# A minibinder against a Pseudomonadota lipoprotein

The target is a lipoprotein from Pseudomonadota, possibly a single domain of it.

Target sequence: MNTFVRTSCAAAVAATALLLSACGGGNDDDPTPSDQLGVLTVTGSTVDGLNGVYGDGNINLTDVDKKNPIGSYPEVCTFRFDGANRVGGSGQAFGDIRYRPDATSVYEAFFTFMDREFRADDGWSDVAVVRDTDRIRLVNKTLTATDGSGARVTVSGVIPMRPNRPSGC

Starting binder sequence: SEPRRRFRMQRALEQSPRHFDSLLSLGMSADEIVATLRERVASDGVDLDEFVREMRVYAPRRLREVAAA

Folding the sequences together gives this model.
């Protein structure tokens, strides 16, 4: 029963062991990340109660709007999402996503999980703007609370964008 | 919904101080800045009267802080 799967698991054991560690490991009972569109998975939270899955694939989106530069702040494409209800509990996730026209990475984003707001502290190398399939992809993106507490979360998931977007968005 | 409205207002208000300071450094008056920020958030699904009220509390406070530095 396990011979071909064992060989695949043995060759993939390093990759499978990393995946199993990501799926079953972590600081607490971290949920398994999902590739389902409109689902965000929070792991590794330094705040009790935030880890979990947000959304069932049906989330509300605003249209993508393109904002002119203001002061030293550049031109950005921006949209918001809501309706990402906590699976198996109460509470919600919300997001405000901003990316430069023609960029493949996010410029600025804020997420609210269970009424706590987070943002990235550094570059957005783990977040991709995928125009061909109308989505934002996050892969274990670490976010820090905006309240100065030093609280952190790690987020993975796929956020849809509406397809009719301004030029460059 | 009420959580959606709170989120949108929170985002509009929390981003505006950065833009206020940038525009102030370019020599714009507080009234011009508040009008500019109102226009910027007009498409964001926020109560614009509430946004302007909050910015009109913020602006003179910020000007006093800058003057005191």
């Amino acid at each position: 029963m396990n011979t071909f799967v064992r060989t695949s698991c043995a060759a993939a054991v390093a990759a499978t062991a990393l995946l199993l560690s990501a799926c079953g490991g972590g600081n607490d009972d971290d949920p398994t990340p999902s590739d389902q569109l409109g689902v965000l998975t929070v792991t590794g939270s330094t705040v009790d109660g935030l880890n979990g899955v947000y959304g069932d694939g049906n989330i509300n989106l605003t249209d993508v709007d393109k904002k002119n530069p203001i002061g030293s702040y550049p031109e950005v494409c921006t949209f918001r999402f809501d309706g990402a209800n906590r699976v198996g509990g109460s509470g919600q996730a919300f997001g405000d996503i901003r990316y430069r026209p023609d960029a493949t990475s996010v410029y600025e984003a804020f997420f609210t999980f269970m009424d706590r707001e987070f943002r990235a502290d550094d570059g957005w190398s783990d977040v991709a703007v995928v125009r061909d399939t109308d989505r934002i992809r996050l892969v274990n993106k670490t976010l820090t609370a905006t309240d100065g507490s030093g609280a952190r979360v790690t987020v993975s998931g796929v956020i849809p964008m509406r397809p009719n977007r301004p030029s460059g968005c | 919904s009420e959580p959606r409205r709170r989120f949108r207002m929170q985002r509009a208000l929390e981003q505006s101080p950065r833009h206020f300071d940038s525009l102030l450094s370019l020599g714009m008056s507080a009234d011009e800045i508040v009008a500019t920020l109102r226009e910027r958030v007009a498409s964001d699904g926020v109560d614009l009267d509430e946004f302007v009220r909050e910015m009109r509390v913020y602006a003179p406070r910020r000007l006093r802080e800058v003057a005191a530095a």

All structures here are predicted, and every judgment about binding is computed from them rather than measured.

## Arginine 40 to lysine

Changing binder arginine 40 to lysine is predicted to be strongly deleterious. From helix 2, Arg40 makes backbone hydrogen bonds with target Lys67 and Asn68 and rests against Ile70. The variant cannot be placed reliably on the target. Since lysine keeps the charge, arginine's reach or hydrogen-bonding geometry may be what matters. The starting binder remains the parent sequence.

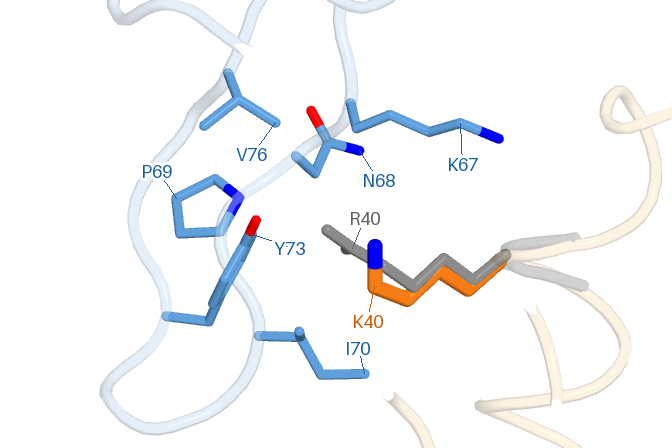
Arginine 40 to lysine near target Lys67, Asn68 and Ile70, with the old side chain gray, the new one orange and target residues blue. Throughout, dashed lines are the polar contacts of just the one model drawn; the description keeps to bonds found in a majority of the models.

## Arginine 4 to glutamate, glutamate 14 to leucine, serine 43 to asparagine

This variant is predicted to bind worse and is set aside. In binder helix 1, Glu4 replaces a salt bridge to target Asp82 with a like-charge pairing, while the loop residue Asn43 lacks serine's hydrogen bonds to target Asp65 and Lys67. These costs plausibly outweigh any relief from removing binder Glu14's charge beside target Glu117.

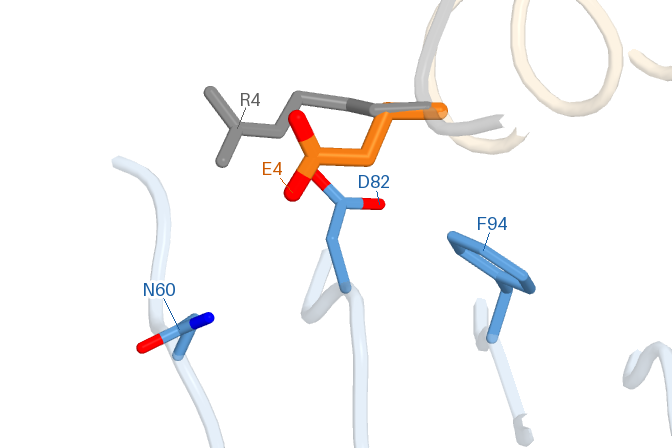
Arginine 4 to glutamate, with target Asn60, Asp82 and Phe94.

## Glutamine 10 to arginine

The calculation favors this mutation, and the variant becomes the parent sequence. Gln10 in binder helix 1 hydrogen-bonds to target Glu117. Arg10 forms salt bridges with both Glu117 and Asp115 and hydrogen-bonds to the Asp115 backbone, suggesting that a long cation suits this acidic patch. Elsewhere, binder Ser22 gains a hydrogen bond to target Ser72.

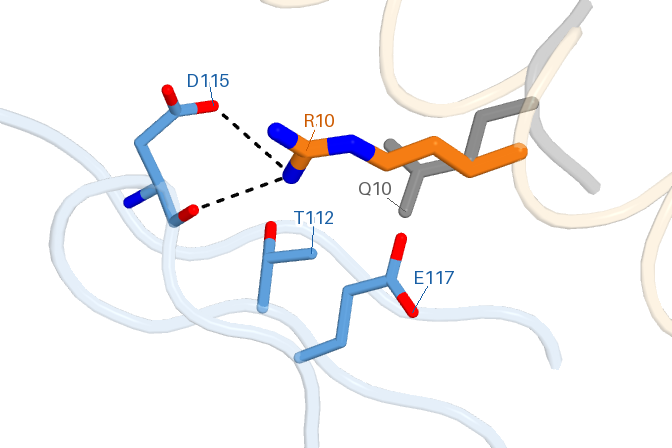
Glutamine 10 to arginine, with target Thr112, Asp115 and Glu117.

## Phenylalanine 7 to tryptophan

Enlarging this helix 1 ring is predicted to be neutral, and Phe7 stays. It lies across target Phe94, Gly95, Asp96, Phe110 and Thr112. Tryptophan reaches target Arg80 and Asp82 and hydrogen-bonds to Thr112, but leaves Phe110, and binder Arg10 loses its salt bridge to target Asp115. The gains and losses appear to cancel.

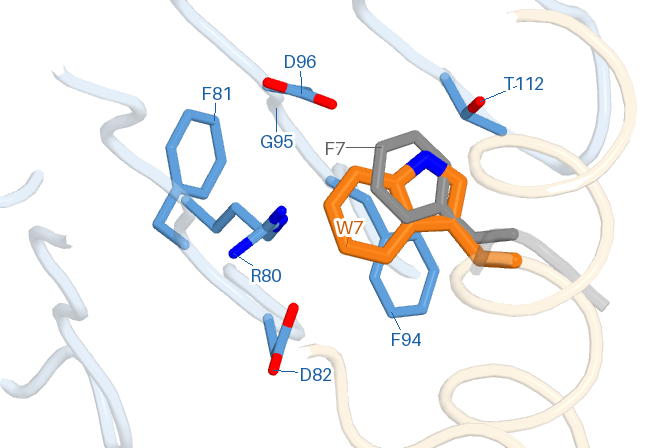
Phenylalanine 7 to tryptophan, with target Arg80, Phe94, Asp96 and Thr112.

## Arginine 8 to tyrosine, leucine 23 to glutamate

Together these helix 1 mutations are strongly disfavored by the calculation, and neither is kept. Binder Tyr8 removes a like charge near target Arg80 but trades a salt bridge with Asp82 for a hydrogen bond. Binder Glu23 hydrogen-bonds to the target's Gly71 backbone, yet sets a carboxylate against nonpolar Ile70, probably at a desolvation cost. Binder Arg6 and Arg10 also lose their salt bridges to target Asp115.

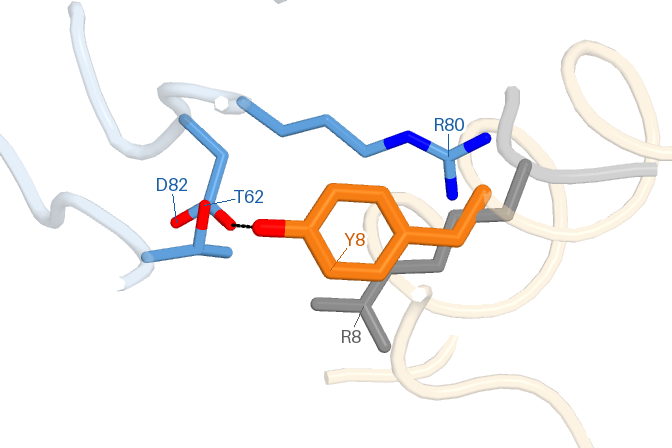
Arginine 8 to tyrosine, with target Thr62, Arg80 and Asp82.

## Arginine 8 to phenylalanine, arginine 40 to glutamine

The variant is predicted to bind much worse, so the parent sequence stands. Binder Phe8 leans on target Arg80 but cannot pair with Asp82. Binder Gln40 still meets target Lys67 and Ile70 but misses the Asn68 backbone. The salt bridge from binder Arg10 to target Asp115 also disappears, and any of these polar losses could contribute.

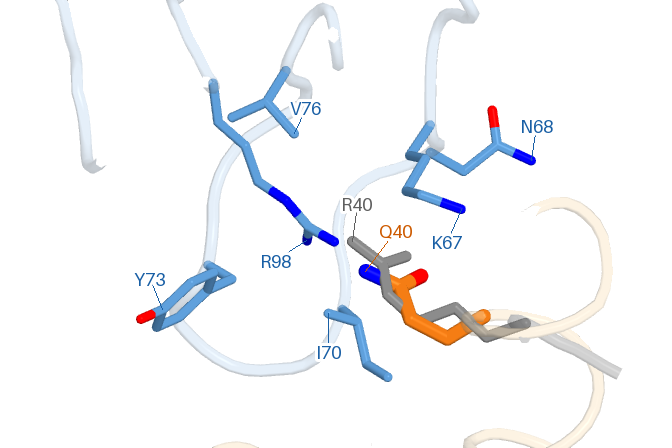
Arginine 40 to glutamine, with target Lys67, Asn68 and Ile70.

## Arginine 10 to histidine, leucine 23 to isoleucine

This pair is predicted to be highly deleterious and is dropped. No dependable binding arrangement emerges. A shorter, mostly uncharged histidine is unlikely to reproduce binder Arg10's salt bridges to target Asp115 and Glu117. Isoleucine's branching might also disturb the binder helix where Leu23 meets target Ile70.

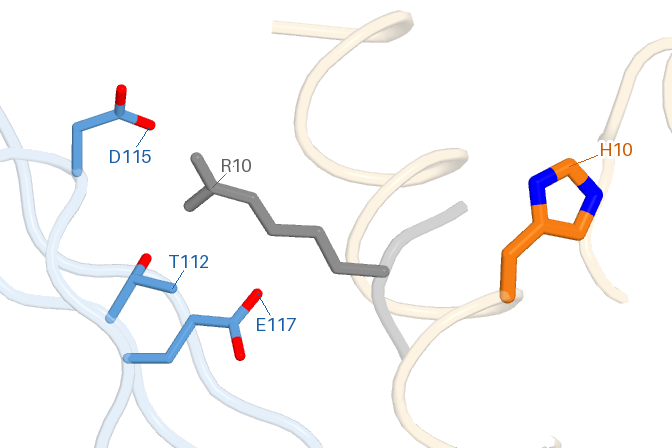
Arginine 10 to histidine, overlaid on the parent's pose, with target Thr112, Asp115 and Glu117.

## Arginine 4 to phenylalanine, glutamine 15 to histidine, leucine 37 to isoleucine

The calculation disfavors this combination, and it is not retained. Binder Phe4 extends its contacts to target Arg80 and Phe81. Binder His15 preserves a hydrogen bond to target Glu108 and adds Phe110, while position 37 in helix 2 only grazes target Ile70 either way. Binder Arg6 and Arg8 lose their respective salt bridges to target Asp115 and Asp82, which the added packing apparently fails to repay.

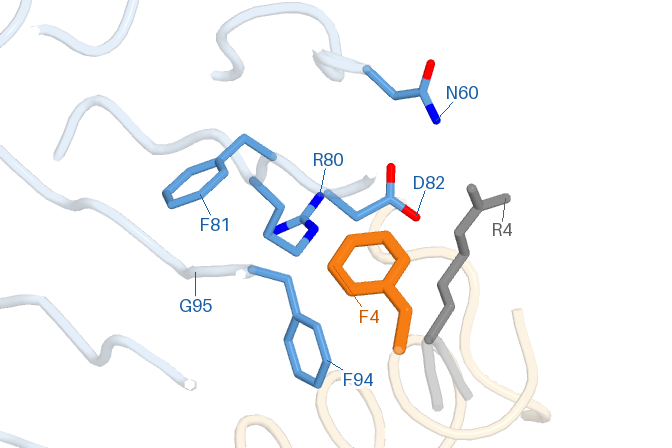
Arginine 4 to phenylalanine, with target Arg80, Phe81, Asp82 and Phe94.

## Arginine 6 to glutamate, arginine 8 to methionine, arginine 18 to alanine

Far worse binding is predicted, leaving the parent sequence unchanged. Along binder helix 1, Arg6, Arg8 and Arg18 pair with target Asp115, Asp82 and Glu108, respectively. Without them the binder's placement is uncertain, consistent with charge complementarity helping to position the helix.

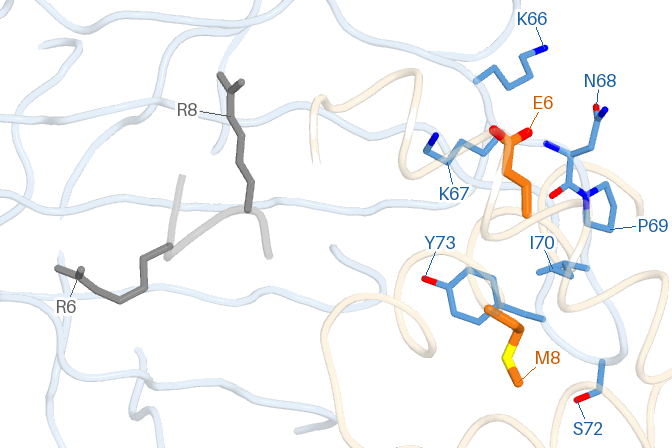
The variant carrying arginine 8 to methionine and arginine 6 to glutamate, overlaid on the parent's pose, with target Lys67, Ile70 and Tyr73.

## Arginine 4 to lysine, leucine 23 to isoleucine

These conservative mutations are predicted to be strongly deleterious and are discarded. In the parent, binder Arg4 lies against target Asp82 and Phe94, and binder Leu23 against target Ile70. The variant yields no trustworthy complex. Charge and hydrophobicity are largely preserved, so shape at one or both positions is a likely cause.

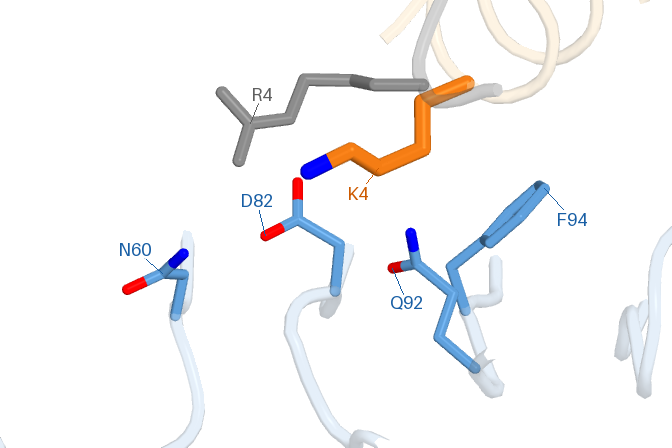
Arginine 4 to lysine, with target Asp82, Gln92 and Phe94.

## Arginine 8 to tryptophan

With tryptophan here, the binder is predicted to bind worse, and Arg8 remains. The ring contacts target Arg80 but gives up the salt bridge to Asp82. Binder Pro3 also leaves target Phe94, although binder Asp44 gains a backbone hydrogen bond with target Arg80. This isolated mutation suggests that ion pairing serves position 8 better than aromatic bulk.

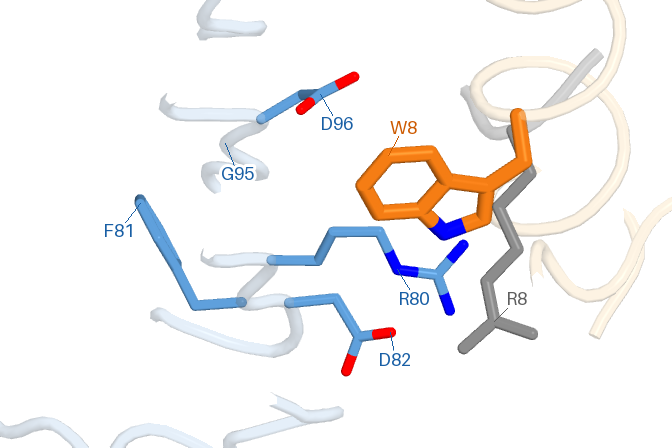
Arginine 8 to tryptophan, with target Arg80, Asp82 and Asp96.

## Glutamine 15 to asparagine, arginine 40 to methionine

The calculation heavily disfavors this variant, and it goes no further. Its position on the target is unresolved. Shortening binder Gln15 may put target Glu108 beyond hydrogen-bonding range, while methionine lacks the donors that binder Arg40 offers the target's Asn68 backbone.

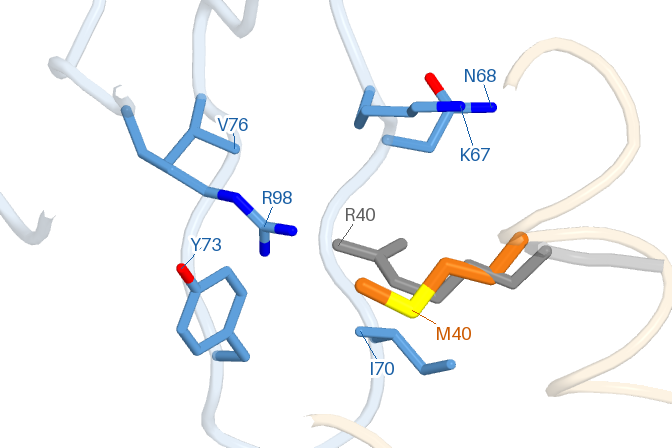
Arginine 40 to methionine, with target Lys67, Asn68 and Ile70.

## Arginine 11 to isoleucine, arginine 40 to proline, aspartate 44 to glutamate

This set is predicted to be severely deleterious and is not adopted. There is no reliable complex to inspect. Isoleucine cannot replace binder Arg11's salt bridges to target Asp96 and Glu108, and proline may distort helix 2 besides removing Arg40's side chain. Lengthening binder Asp44 could also misalign its pairing with target Lys67 and Arg80.

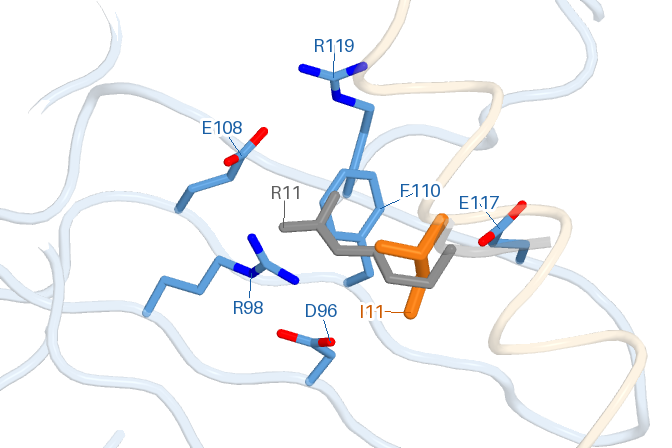
Arginine 11 to isoleucine, with target Asp96, Glu108 and Phe110.

## Leucine 26 to arginine, serine 43 to aspartate

This variant is predicted to bind better and becomes the parent sequence. In binder helix 1, Leu26 only brushes target Gly71, whereas Arg26 settles against it and hydrogen-bonds to its backbone. Binder position 43 goes from marginal contacts to none that persist. The new hydrogen bond is the more visible explanation, but neither mutation is tested alone.

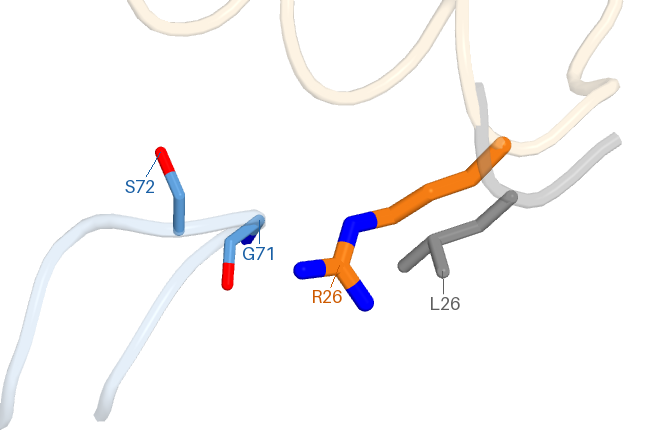
Leucine 26 to arginine, with target Gly71 and Ser72.

## Serine 25 to glycine, valine 34 to isoleucine

The pair is predicted to be deleterious and is left behind. Neither binder position, in helices 1 and 2 respectively, consistently touches the target before or after, so contacts do not explain the result. Glycine's low helix propensity is one possibility.

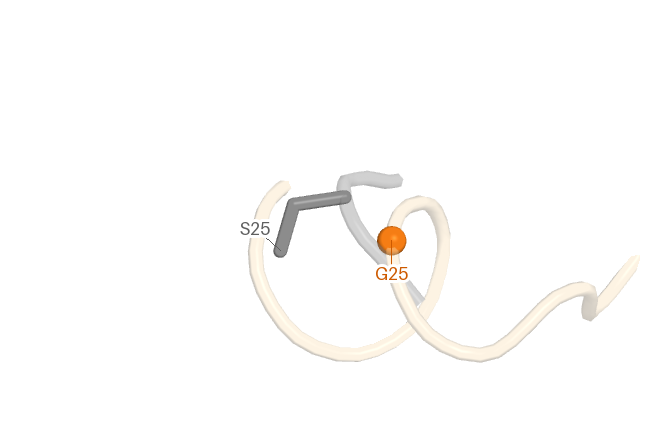
Serine 25 to glycine, with no target residue close enough to draw.

## Proline 17 to glutamine, serine 29 to proline, glutamate 54 to arginine

These mutations are predicted to be beneficial together, and all enter the parent sequence. They occupy binder helix 1, a loop and helix 3, without lasting target contacts, so the effect is presumably indirect, perhaps through removal of a helical proline. Other contacts shift both ways: binder Arg11 gains a salt bridge to target Glu117, binder Phe7 exchanges target Phe110 for Arg80, and binder Arg10 loses its hydrogen bond to the target's Asp115 backbone.

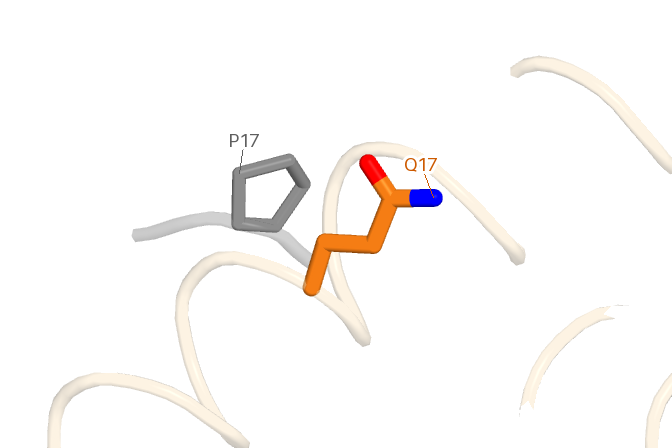
Proline 17 to glutamine, with no target residue within drawing range.

## Serine 22 to alanine

Removing this helix 1 hydroxyl is disfavored by the calculation, and Ser22 is kept. Serine hydrogen-bonds to both the backbone and side chain of target Ser72, whereas alanine merely skims Gly71. Those bonds probably help seat the helix, since binder Phe7, Arg10 and Leu23 also lose contacts.

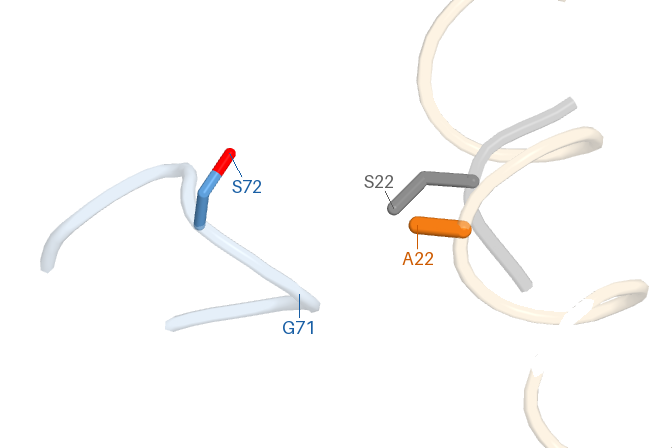
Serine 22 to alanine, with target Gly71 and Ser72.

## Arginine 40 to glutamate, aspartate 44 to alanine

The variant is predicted to bind worse and is not carried forward. Binder Glu40 lets go of target Lys67, Asn68 and Ile70, and binder Ala44 forfeits the salt bridge to target Arg80. A new salt bridge from binder Glu14 to target Arg98 may partly compensate. The penalty is milder than in earlier position 40 variants, though the parent and accompanying mutations differ.

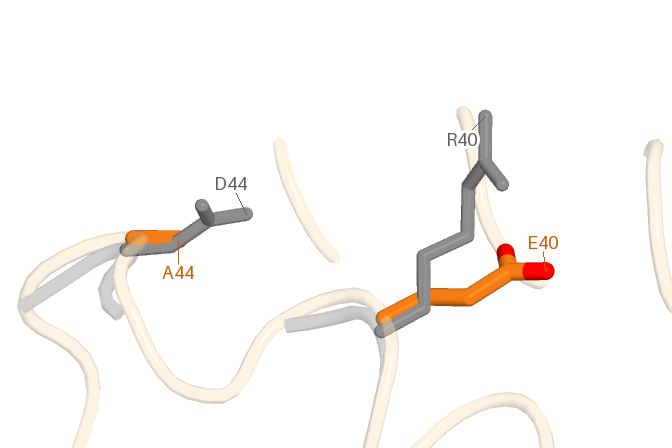
Arginine 40 to glutamate and aspartate 44 to alanine, with the old binder overlaid on the new pose and no target residue close enough to draw.

## What the predictions favor

The best design overall is predicted to bind far better than the start. It carries glutamine 10 to arginine, proline 17 to glutamine, leucine 26 to arginine, serine 29 to proline, serine 43 to aspartate and glutamate 54 to arginine.

Final binder sequence: SEPRRRFRMRRALEQSQRHFDSLLSRGMPADEIVATLRERVADDGVDLDEFVRRMRVYAPRRLREVAAA

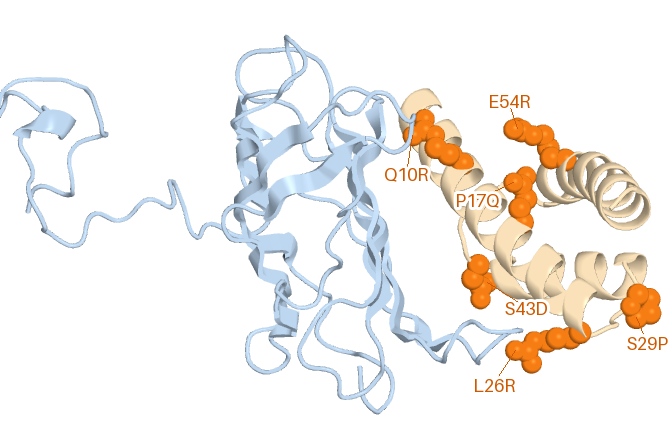
The final complex, with the target pale blue, the binder pale orange and side chains that differ from the start as orange spheres.

The predictions favor a binder whose first helix presents arginines to the target's carboxylates: Arg4 and Arg8 to Asp82, Arg6 and Arg10 to Asp115, Arg11 to Glu117, and Arg18 to Glu108. Single mutations support arginine at positions 8 and 10, while the others rest on contacts and combined variants. Amid these charges, an aromatic ring at binder position 7 covers the target strand around Phe94 and Gly95, where phenylalanine suffices.

Along the target segment from Lys67 to Tyr73, the modelled interface combines hydrogen bonds from binder Ser22, Arg26 and Arg40 with packing by binder His19 and Leu23. Binder Asp44 supplies an acidic partner for target Arg80.

The calculations argue against trading salt bridges for aromatic bulk, placing an acid beside target Asp82 or Ile70, removing the hydroxyl of binder Ser22, or replacing binder Arg40, even with lysine. Both variants with isoleucine at binder position 23 are strongly disfavored, though neither isolates it. Positions away from the interface also deserve care, since mutations there move predicted binding in both directions.